# Comparing antibody variants against a Thermofilum nucleotidyl transferase domain protein

The target is a polymerase nucleotidyl transferase domain-containing protein from Thermofilum.

Target sequence: MYVKIDIDKIKERFAGELARLLREGYTLKYAVALAVAESLKGYDWVRGVYYSEISLGEFVEGECIDGRDVDVLVETRIGVKSLSSRLEAELEEAFNEVLSSLAPRESRHKLLEVHVDDVYVRAVASAARLGKTPHNALPLFARE

Starting antibody Fv, with VH and VL each numbered sequentially: VH: EVTLKESGPALVKPTQTLTLTCTFSGFSLSTSKYGAGWIRQPPGKALEWLANINYRGGKYYNPSLKNRLTISKDTSKNQVVLTMTNMDPVDTATYYCARGYRGRLDVWGQGTMVTVSS VL: DIQMTQSPSSLSASVGDRVTITCLASEDIFYFLAWYQQKPGKAPKLLIYAADALESGVPSRFSGSGSGTDYTLTISSLQPEDFATYYCQQVFNKRWTFGGGTKVEIK

Folding the sequences together gives this model.
């Protein structure tokens, strides 16, 4: 599948949504994850976006504590590992570039890890389709 | 190179409390997204998970061992400690510590043999 | 509690044989499964995670497959250093359960 992506538009949507969510009182980690989801929601080849923190298989429910690292999982219809890996690198760079400019003190190091179609994304997305939340994964949006 | 080393007594009497320490080298518990866990193996038998502690300090225990287990982390010493109360000869095993990362135990210690005998 | 049933409990094979080991979970674990190799007197070593992802440095003759409740470790051409005990582990929930192990012995 050949995907069409506008990285500048994705960055613009991400920045706008992140700023809005922070003004509404969302925590930084959760706001970042939601803003990633909003920036990608318009692409029909994106099947879902999930927020998860895995360490020995456990997400600490309801808390965004101490970590500046956010793991966002993106499932796509791409079906080609090299293209998914390239998209992963492009998105991670773009989002962290925005984070550096919008929250410079809190994001002076890489805050966000993006995972596109890796084995971890497959596991979480597969469980989520059947209403399971392994490691307290949170679907931010999902579609067929 | 990342290494984990278990330390503690080789011999414990029944009813005593076992304390095992896992010392981590080659990475920092305080600045990483790694967890740690303890697994035991009685001679000739299968691996049995005991407890783990995630990078944010959340603790999880094997429910079959009830309230006999306590796991803790000392990030200033780069160590994870397991305490197991009321030891019994059936608890004789090799005790391993392991590092947890994204749903897997990617680095293991060499293990320490603990014998429970009068 | 999720139970992991591993089969066979032991097997004998010759160098060059294809070896298949199975692990059955009592409920769907959605690829949250790891495989470990353990040689006598040594700590276990991670081989495969997420059901089919090969850990760095593990020879390509090892492969994992499966979904749902049924998972398989395959050694395509058994080597002398592969005689060991193999364990699966589910990592779907807080209780990280191991299978009973499969001992692979020289015929």
């Amino acid at each position: 599948m050949y995907v069409k992506i506008d990285i500048d538009k994705i960055k613009e949507r991400f920045a706008g949504e992140l700023a809005r969510l922070l003004r509404e009182g969302y925590t930084l980690k959760y706001a970042v994850a939601l803003a990633v989801a909003e920036s990608l929601k318009g692409y029909d080849w994106v099947r879902g976006v999930y927020y998860s923190e895995i360490s020995l298989g456990e997400f600490v429910e309801g808390e965004c504590i101490d970590g500046r690292d956010v793991d966002v999982l993106v499932e796509t219809r791409i079906g080609v590992k090299s293209l998914s890996s390239r998209l992963e690198a492009e998105l991670e760079e773009a989002f962290n570039e925005v984070l550096s400019s919008l929250a410079p003190r809190e994001s002076r190091h890489k805050l966000l890890e993006v995972h596109v179609d890796d084995v971890y994304v497959r596991a979480v997305a597969s469980a989520a389709r059947l209403g399971k939340t392994p490691h307290n994964a949170l679907p931010l949006f999902a579609r067929e | 190179e990342v290494t984990l080393k278990e330390s503690g007594p080789a011999l414990v009497k029944p009813t005593q409390t076992l304390t095992l320490t896992c010392t981590f080298s080659g990475f920092s518990l305080s600045t990483s997204k790694y967890g740690a866990g303890w697994i035991r193996q009685p001679p000739g038998k299968a691996l049995e998970w005991l407890a783990n502690i995630n990078y944010r300090g959340g603790k999880y225990y094997n429910p079959s061992l009830k309230n006999r287990l306590t796991i803790s982390k000392d990030t200033s010493k780069n160590q994870v400690v397991l305490t197991m109360t009321n030891m019994d000869p059936v608890d004789t095993a090799t005790y391993y510590c392991a590092r947890g990362y994204r749903g897997r135990l990617d680095v293991w210690g060499q293990g320490t043999m603990v014998t429970v005998s009068s | 509690d999720i139970q992991m049933t591993q089969s066979p409990s032991s097997l004998s094979a010759s160098v060059g044989d294809r070896v298949t080991i199975t692990c059955l979970a009592s409920e769907d674990i959605f690829y949250f499964l790891a495989w470990y190799q353990q040689k006598p007197g040594k700590a276990p070593k991670l081989l495969i995670y997420a059901a089919d992802a090969l850990e760095s440095g593990v020879p390509s003759r090892f492969s994992g497959s499966g979904s749902g409740t049924d998972y398989t470790l395959t050694i395509s051409s058994l080597q002398p250093e592969d005689f060991a005990t193999y364990y699966c582990q589910q990592v779907f929930n807080k209780r990280w359960t191991f299978g009973g192990g499969t001992k692979v012995e020289i015929k």

All structures and outcomes here come from a prediction model and its scoring of the interface, and none has been confirmed by experiment.

## The VL aromatics and VH CDR-H2

What happens when VL F30→Y is paired with VL F92→T?

Result: This mutant is far inferior by the score, so the starting design remains the parent sequence. VL F30 lies against target S126, A127, L130 and K132, while VL F92 meets target K132 and P134. The mutant cannot be placed reliably, leaving its contacts unknown. Adding a hydroxyl to one ring and removing the other ring may spoil a shared nonpolar surface.

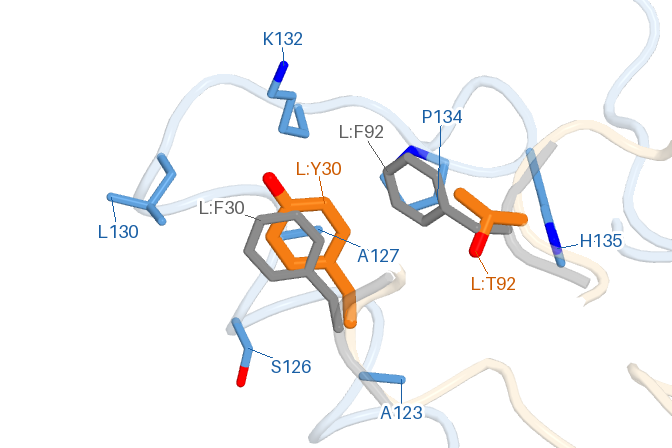
VL F30→Y and F92→T are overlaid on the parent pose near target L130, K132 and P134, with old side chains gray, new ones orange and target residues blue. Each close-up shows one of several predicted models, with close polar atoms joined by dashes; the text goes by what most predictions agree on, which may be fewer bonds.

How does the design respond to VH R56→Y with VH G100→D?

Result: The calculation strongly disfavors the pair, and neither swap is kept. VH R56 forms a salt bridge with target E53, which tyrosine cannot do, and VH G100 just grazes target L56. No dependable pose emerges, but losing an ion pair and putting a charge beside a leucine are both plausible costs.

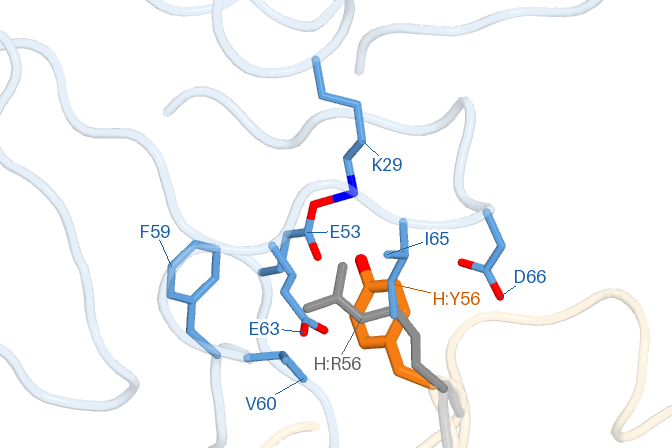
VH R56→Y is overlaid on the parent pose near target K29, E53 and I65.

What about VH R56→K together with VH Y60→A?

Result: This mutant is superior by the score and becomes the parent sequence. Lysine keeps the salt bridge to target E53 and rests against target V60 instead of I65, though it remains near the like charge of target K29. Alanine gives up the tyrosine's packing on target E58 and only brushes L56 and G57.

Elsewhere, VH N52 and the backbone of VH K59 gain hydrogen bonds to the target backbone at L56 and E58, respectively. VH R102 picks up target Y120, while VH Y55 loses target S55. The smaller side chains may let the loop settle differently, although neither swap can be credited alone.

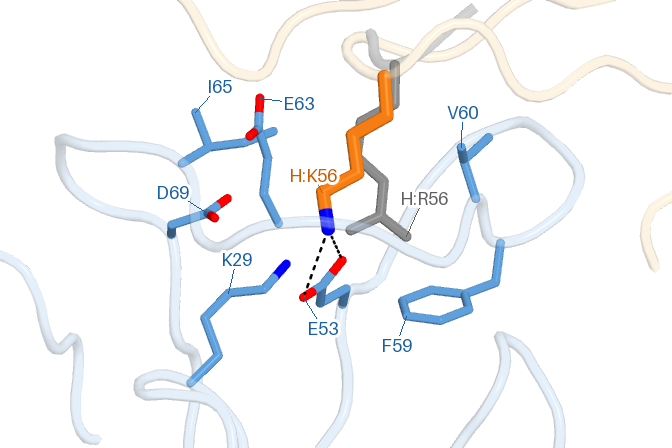
VH R56→K is shown with target K29, E53, V60 and I65.

What follows from combining VH N54→W and VL Y31→F?

Result: The swaps are predicted to destabilize the complex greatly and are dropped. VH N54 sits against target S55 and L56 and hydrogen bonds to the backbone of E58, whereas tryptophan finds no lasting contact. VL F31 still meets target A123 and S126 but loses R122. The pose shifts, bringing VL F32 onto target V124 while VH K33 loses target R68 and VH N52 loses its bond to target L56. Tryptophan may be too bulky here, though the missing VL hydroxyl could also matter.

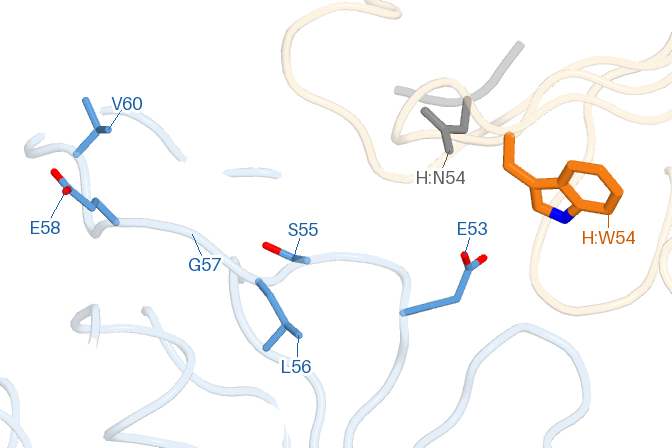
VH N54→W is shown beside target S55, L56, G57 and E58.

## CDR-H3 and its neighboring loops

How do VH G100→V and VL Y31→E fare?

Result: The mutant is expected to be a much weaker binder, and the parent sequence stands. With no trustworthy pose, only the old contacts offer clues. Glutamate could in principle pair with target R122, but it sacrifices a ring that lies across R122, A123 and S126. Valine adds a branched side chain near target L56, where CDR-H3 may need glycine's flexibility.

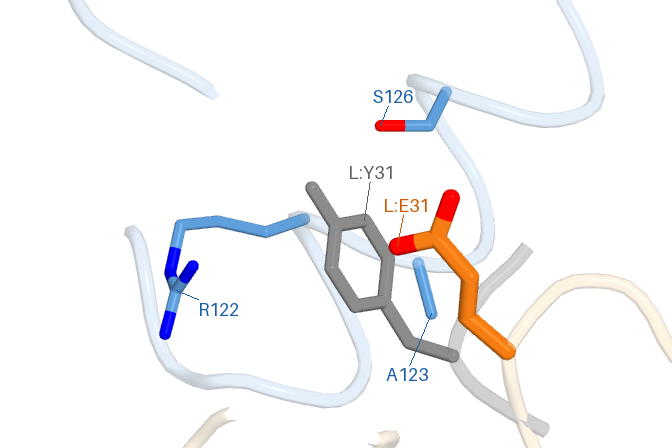
VL Y31→E is shown with target R122, A123 and S126.

What is the effect of VH G103→L plus VL F30→L?

Result: The pair is heavily disfavored by the calculation and is set aside. VH G103 makes only glancing contact with target I54 and L56, and leucine may crowd that space. At VL 30, leucine stays hydrophobic but lacks the flat face that phenylalanine presents to the target helix. Both explanations are tentative because the mutant's placement is uncertain.

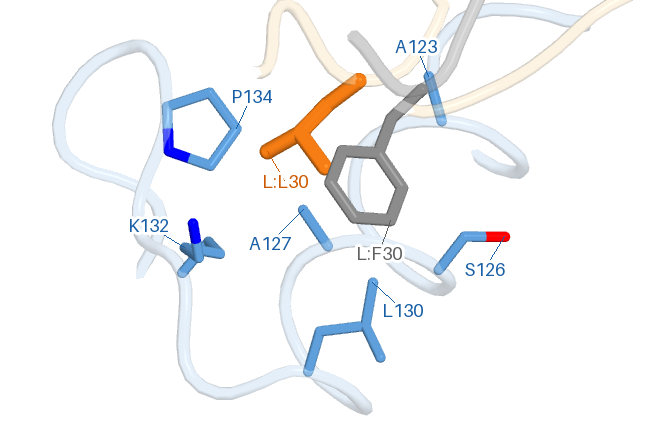
VL F30→L is shown among target S126, A127, L130 and K132.

What comes of introducing rings through VH G58→Y and VH R102→F?

Result: By the score, this mutant falls far below the parent sequence, which is retained. VH R102 forms salt bridges with target D71 and E113, hydrogen bonds to H115 and leans on I54 and Y120. Phenylalanine cannot supply those polar interactions. VH G58 skims target G57, E58 and V60, where tyrosine may not fit. The model gives no reliable arrangement for the mutant.

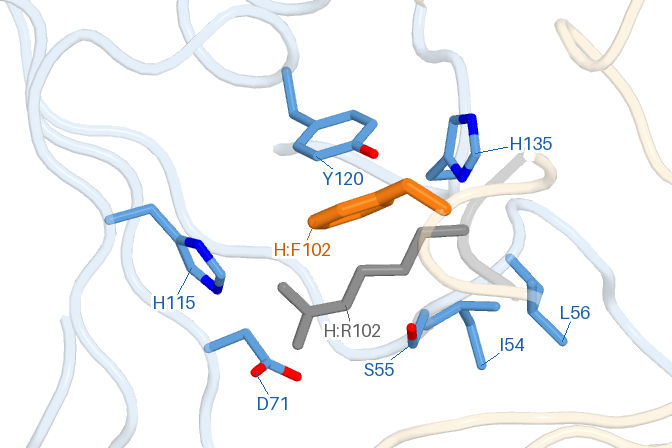
VH R102→F is shown with target I54, D71, H115 and Y120.

## CDR-L3 and the target loops

How does the complex respond to VL V91→G and VL K94→H?

Result: The swaps are predicted to stabilize the complex, and both enter the parent sequence. VL 91 hydrogen bonds to target H135 through its backbone, so glycine preserves that link. VL K94 rests on target G57 and E58, while histidine has no consistent partner. The pose moves, VH K33 loses its hydrogen bond to the backbone of target R68, and VH N52 lets go of target L56. These contact changes do not explain the improvement.

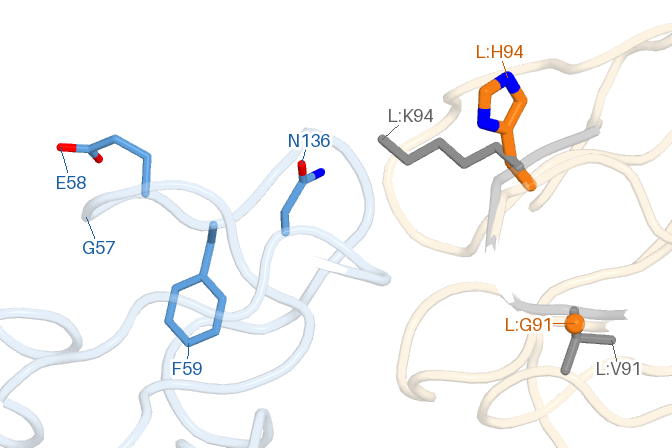
VL V91→G and K94→H are shown with target G57, E58, F59 and N136.

## The VH polar contacts and the helix under CDR-L1

What does VL F30→Y do alongside VH T31→D?

Result: The mutant is markedly inferior by the score and is not carried forward. The backbone hydrogen bond from VH T31 to target R68 disappears, and aspartate makes no steady contact in its place. VL Y30 retains target A127, L130 and K132 but loses S126. Both mutants containing this tyrosine fare poorly, which suggests an unwelcome hydroxyl, although neither isolates it.

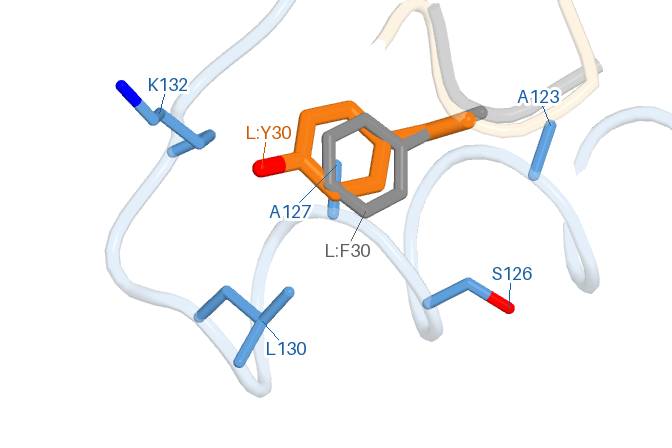
VL F30→Y is shown against target S126, A127, L130 and K132.

What if VH R102→K accompanies VL Y31→E?

Result: Much weaker binding is expected, so the parent sequence is unchanged. In that parent, VH R102 pairs with target D71 and lies against Y120. Lysine keeps the charge but lacks arginine's flat, hydrogen-bonding tip. However, no clear pose is found, and the loss of the VL Y31 ring could account for the drop just as well.

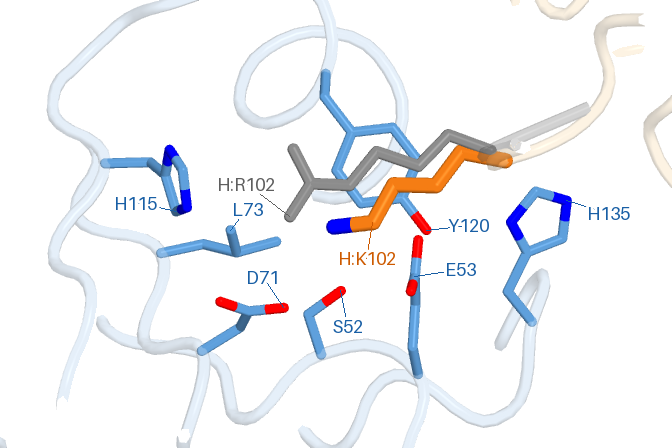
VH R102→K is overlaid on the parent pose near target D71, H115 and Y120.

Where do VH Y55→T and VH G103→Y leave the design?

Result: The calculation strongly disfavors them, and both are discarded. VH Y55 now covers target E53 and I54, which threonine may be too short to reach. VH G103 lightly touches target H135, and tyrosine, like leucine earlier, may overfill the position. The mutant's own contacts are unresolved.

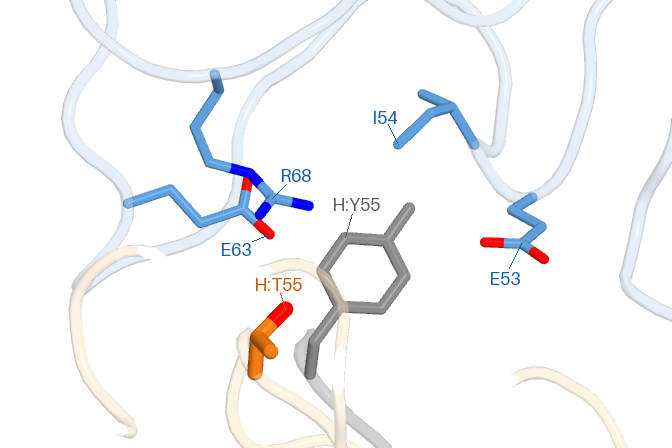
VH Y55→T is overlaid on the parent pose beside target E53 and I54.

What happens with both VL F30→L and VL F32→Y in CDR-L1?

Result: A large destabilization is predicted, and the parent sequence stays. VL F32 nestles among target Y120, A123, P134 and H135, where an added hydroxyl might be buried without a partner. Leucine again removes the VL 30 ring from the target helix. The model settles on no convincing pose, and either swap could be responsible.

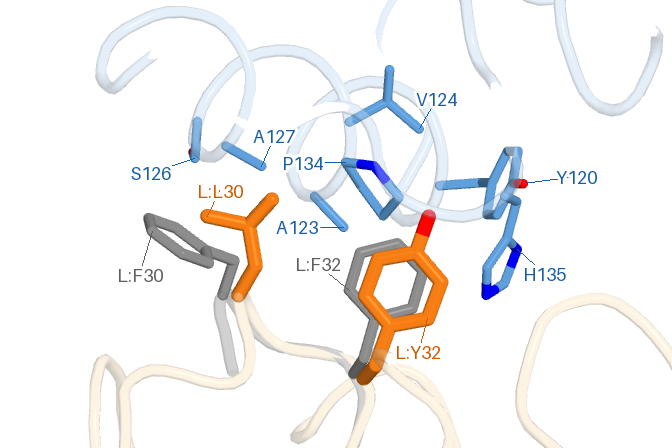
VL F30→L and F32→Y are overlaid on the parent pose near target Y120, A123, A127 and P134.

How does VH S30→R with VL Y31→P compare?

Result: It is far inferior by the score and is not adopted. VH S30 has no regular target contact to lose, and without a credible pose the arginine's role is unknown. Proline removes the VL Y31 ring from target R122, A123 and S126 and constrains the backbone, making it the likelier cause.

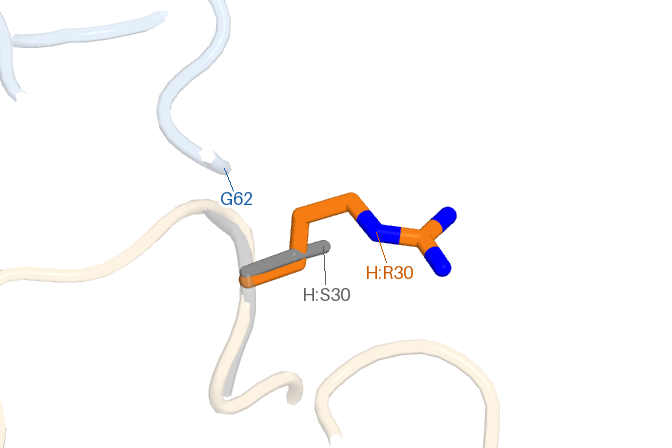
VH S30→R is overlaid on the parent pose near target G62.

What do VH K33→W and VL D52→E change?

Result: This mutant is expected to be a far weaker binder and does not replace the parent sequence. VH K33 rests on target R68 and forms a salt bridge with D71. Tryptophan touches target S55 and D71 but offers no charge. VL E52 keeps the salt bridge to target R122 and adds packing against it, so the lost VH ion pair is the more plausible explanation.

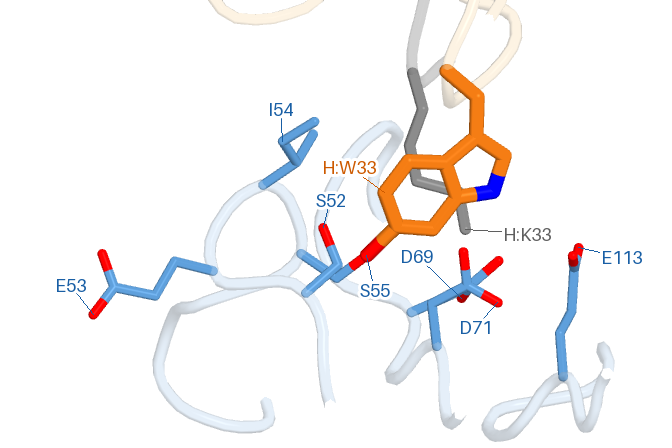
VH K33→W is shown with target S55, D69, D71 and E113.

## The interface as a whole

The best design in the series carries VH R56→K, VH Y60→A, VL V91→G and VL K94→H. It is far superior to the start by the score, and its interface is predicted with confidence.

Its sequence: VH: EVTLKESGPALVKPTQTLTLTCTFSGFSLSTSKYGAGWIRQPPGKALEWLANINYKGGKAYNPSLKNRLTISKDTSKNQVVLTMTNMDPVDTATYYCARGYRGRLDVWGQGTMVTVSS VL: DIQMTQSPSSLSASVGDRVTITCLASEDIFYFLAWYQQKPGKAPKLLIYAADALESGVPSRFSGSGSGTDYTLTISSLQPEDFATYYCQQGFNHRWTFGGGTKVEIK

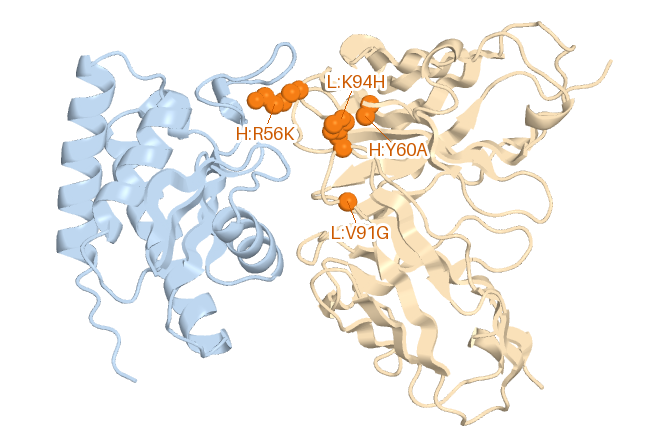
The whole complex is shown with the target pale blue, the binder pale orange and the side chains that differ from the start as orange spheres.

The predictions favor a binder that lays aromatic side chains over the target's helix around A123 and the adjoining K132 to H135 loop. VL F30, Y31, F32 and F92 do this, with small VL A50 and A53 against target V119, acidic VL D52 paired with target R122, and the VL 91 backbone bonded to target H135.

On VH, they favor positive K33 and R102 facing target D71, supported by T31 at target R68 and the Y55 ring over target E53 and I54. The preferred sequence also keeps a positive charge at VH 56 and has small residues at VH 60 and VL 91.

The calculations argue against replacing the VL rings, even with close relatives, removing those VH charges, or adding bulk at VH N54, G58, G100 and G103. Because every mutant carries a pair of swaps, each preference at a single position remains an inference.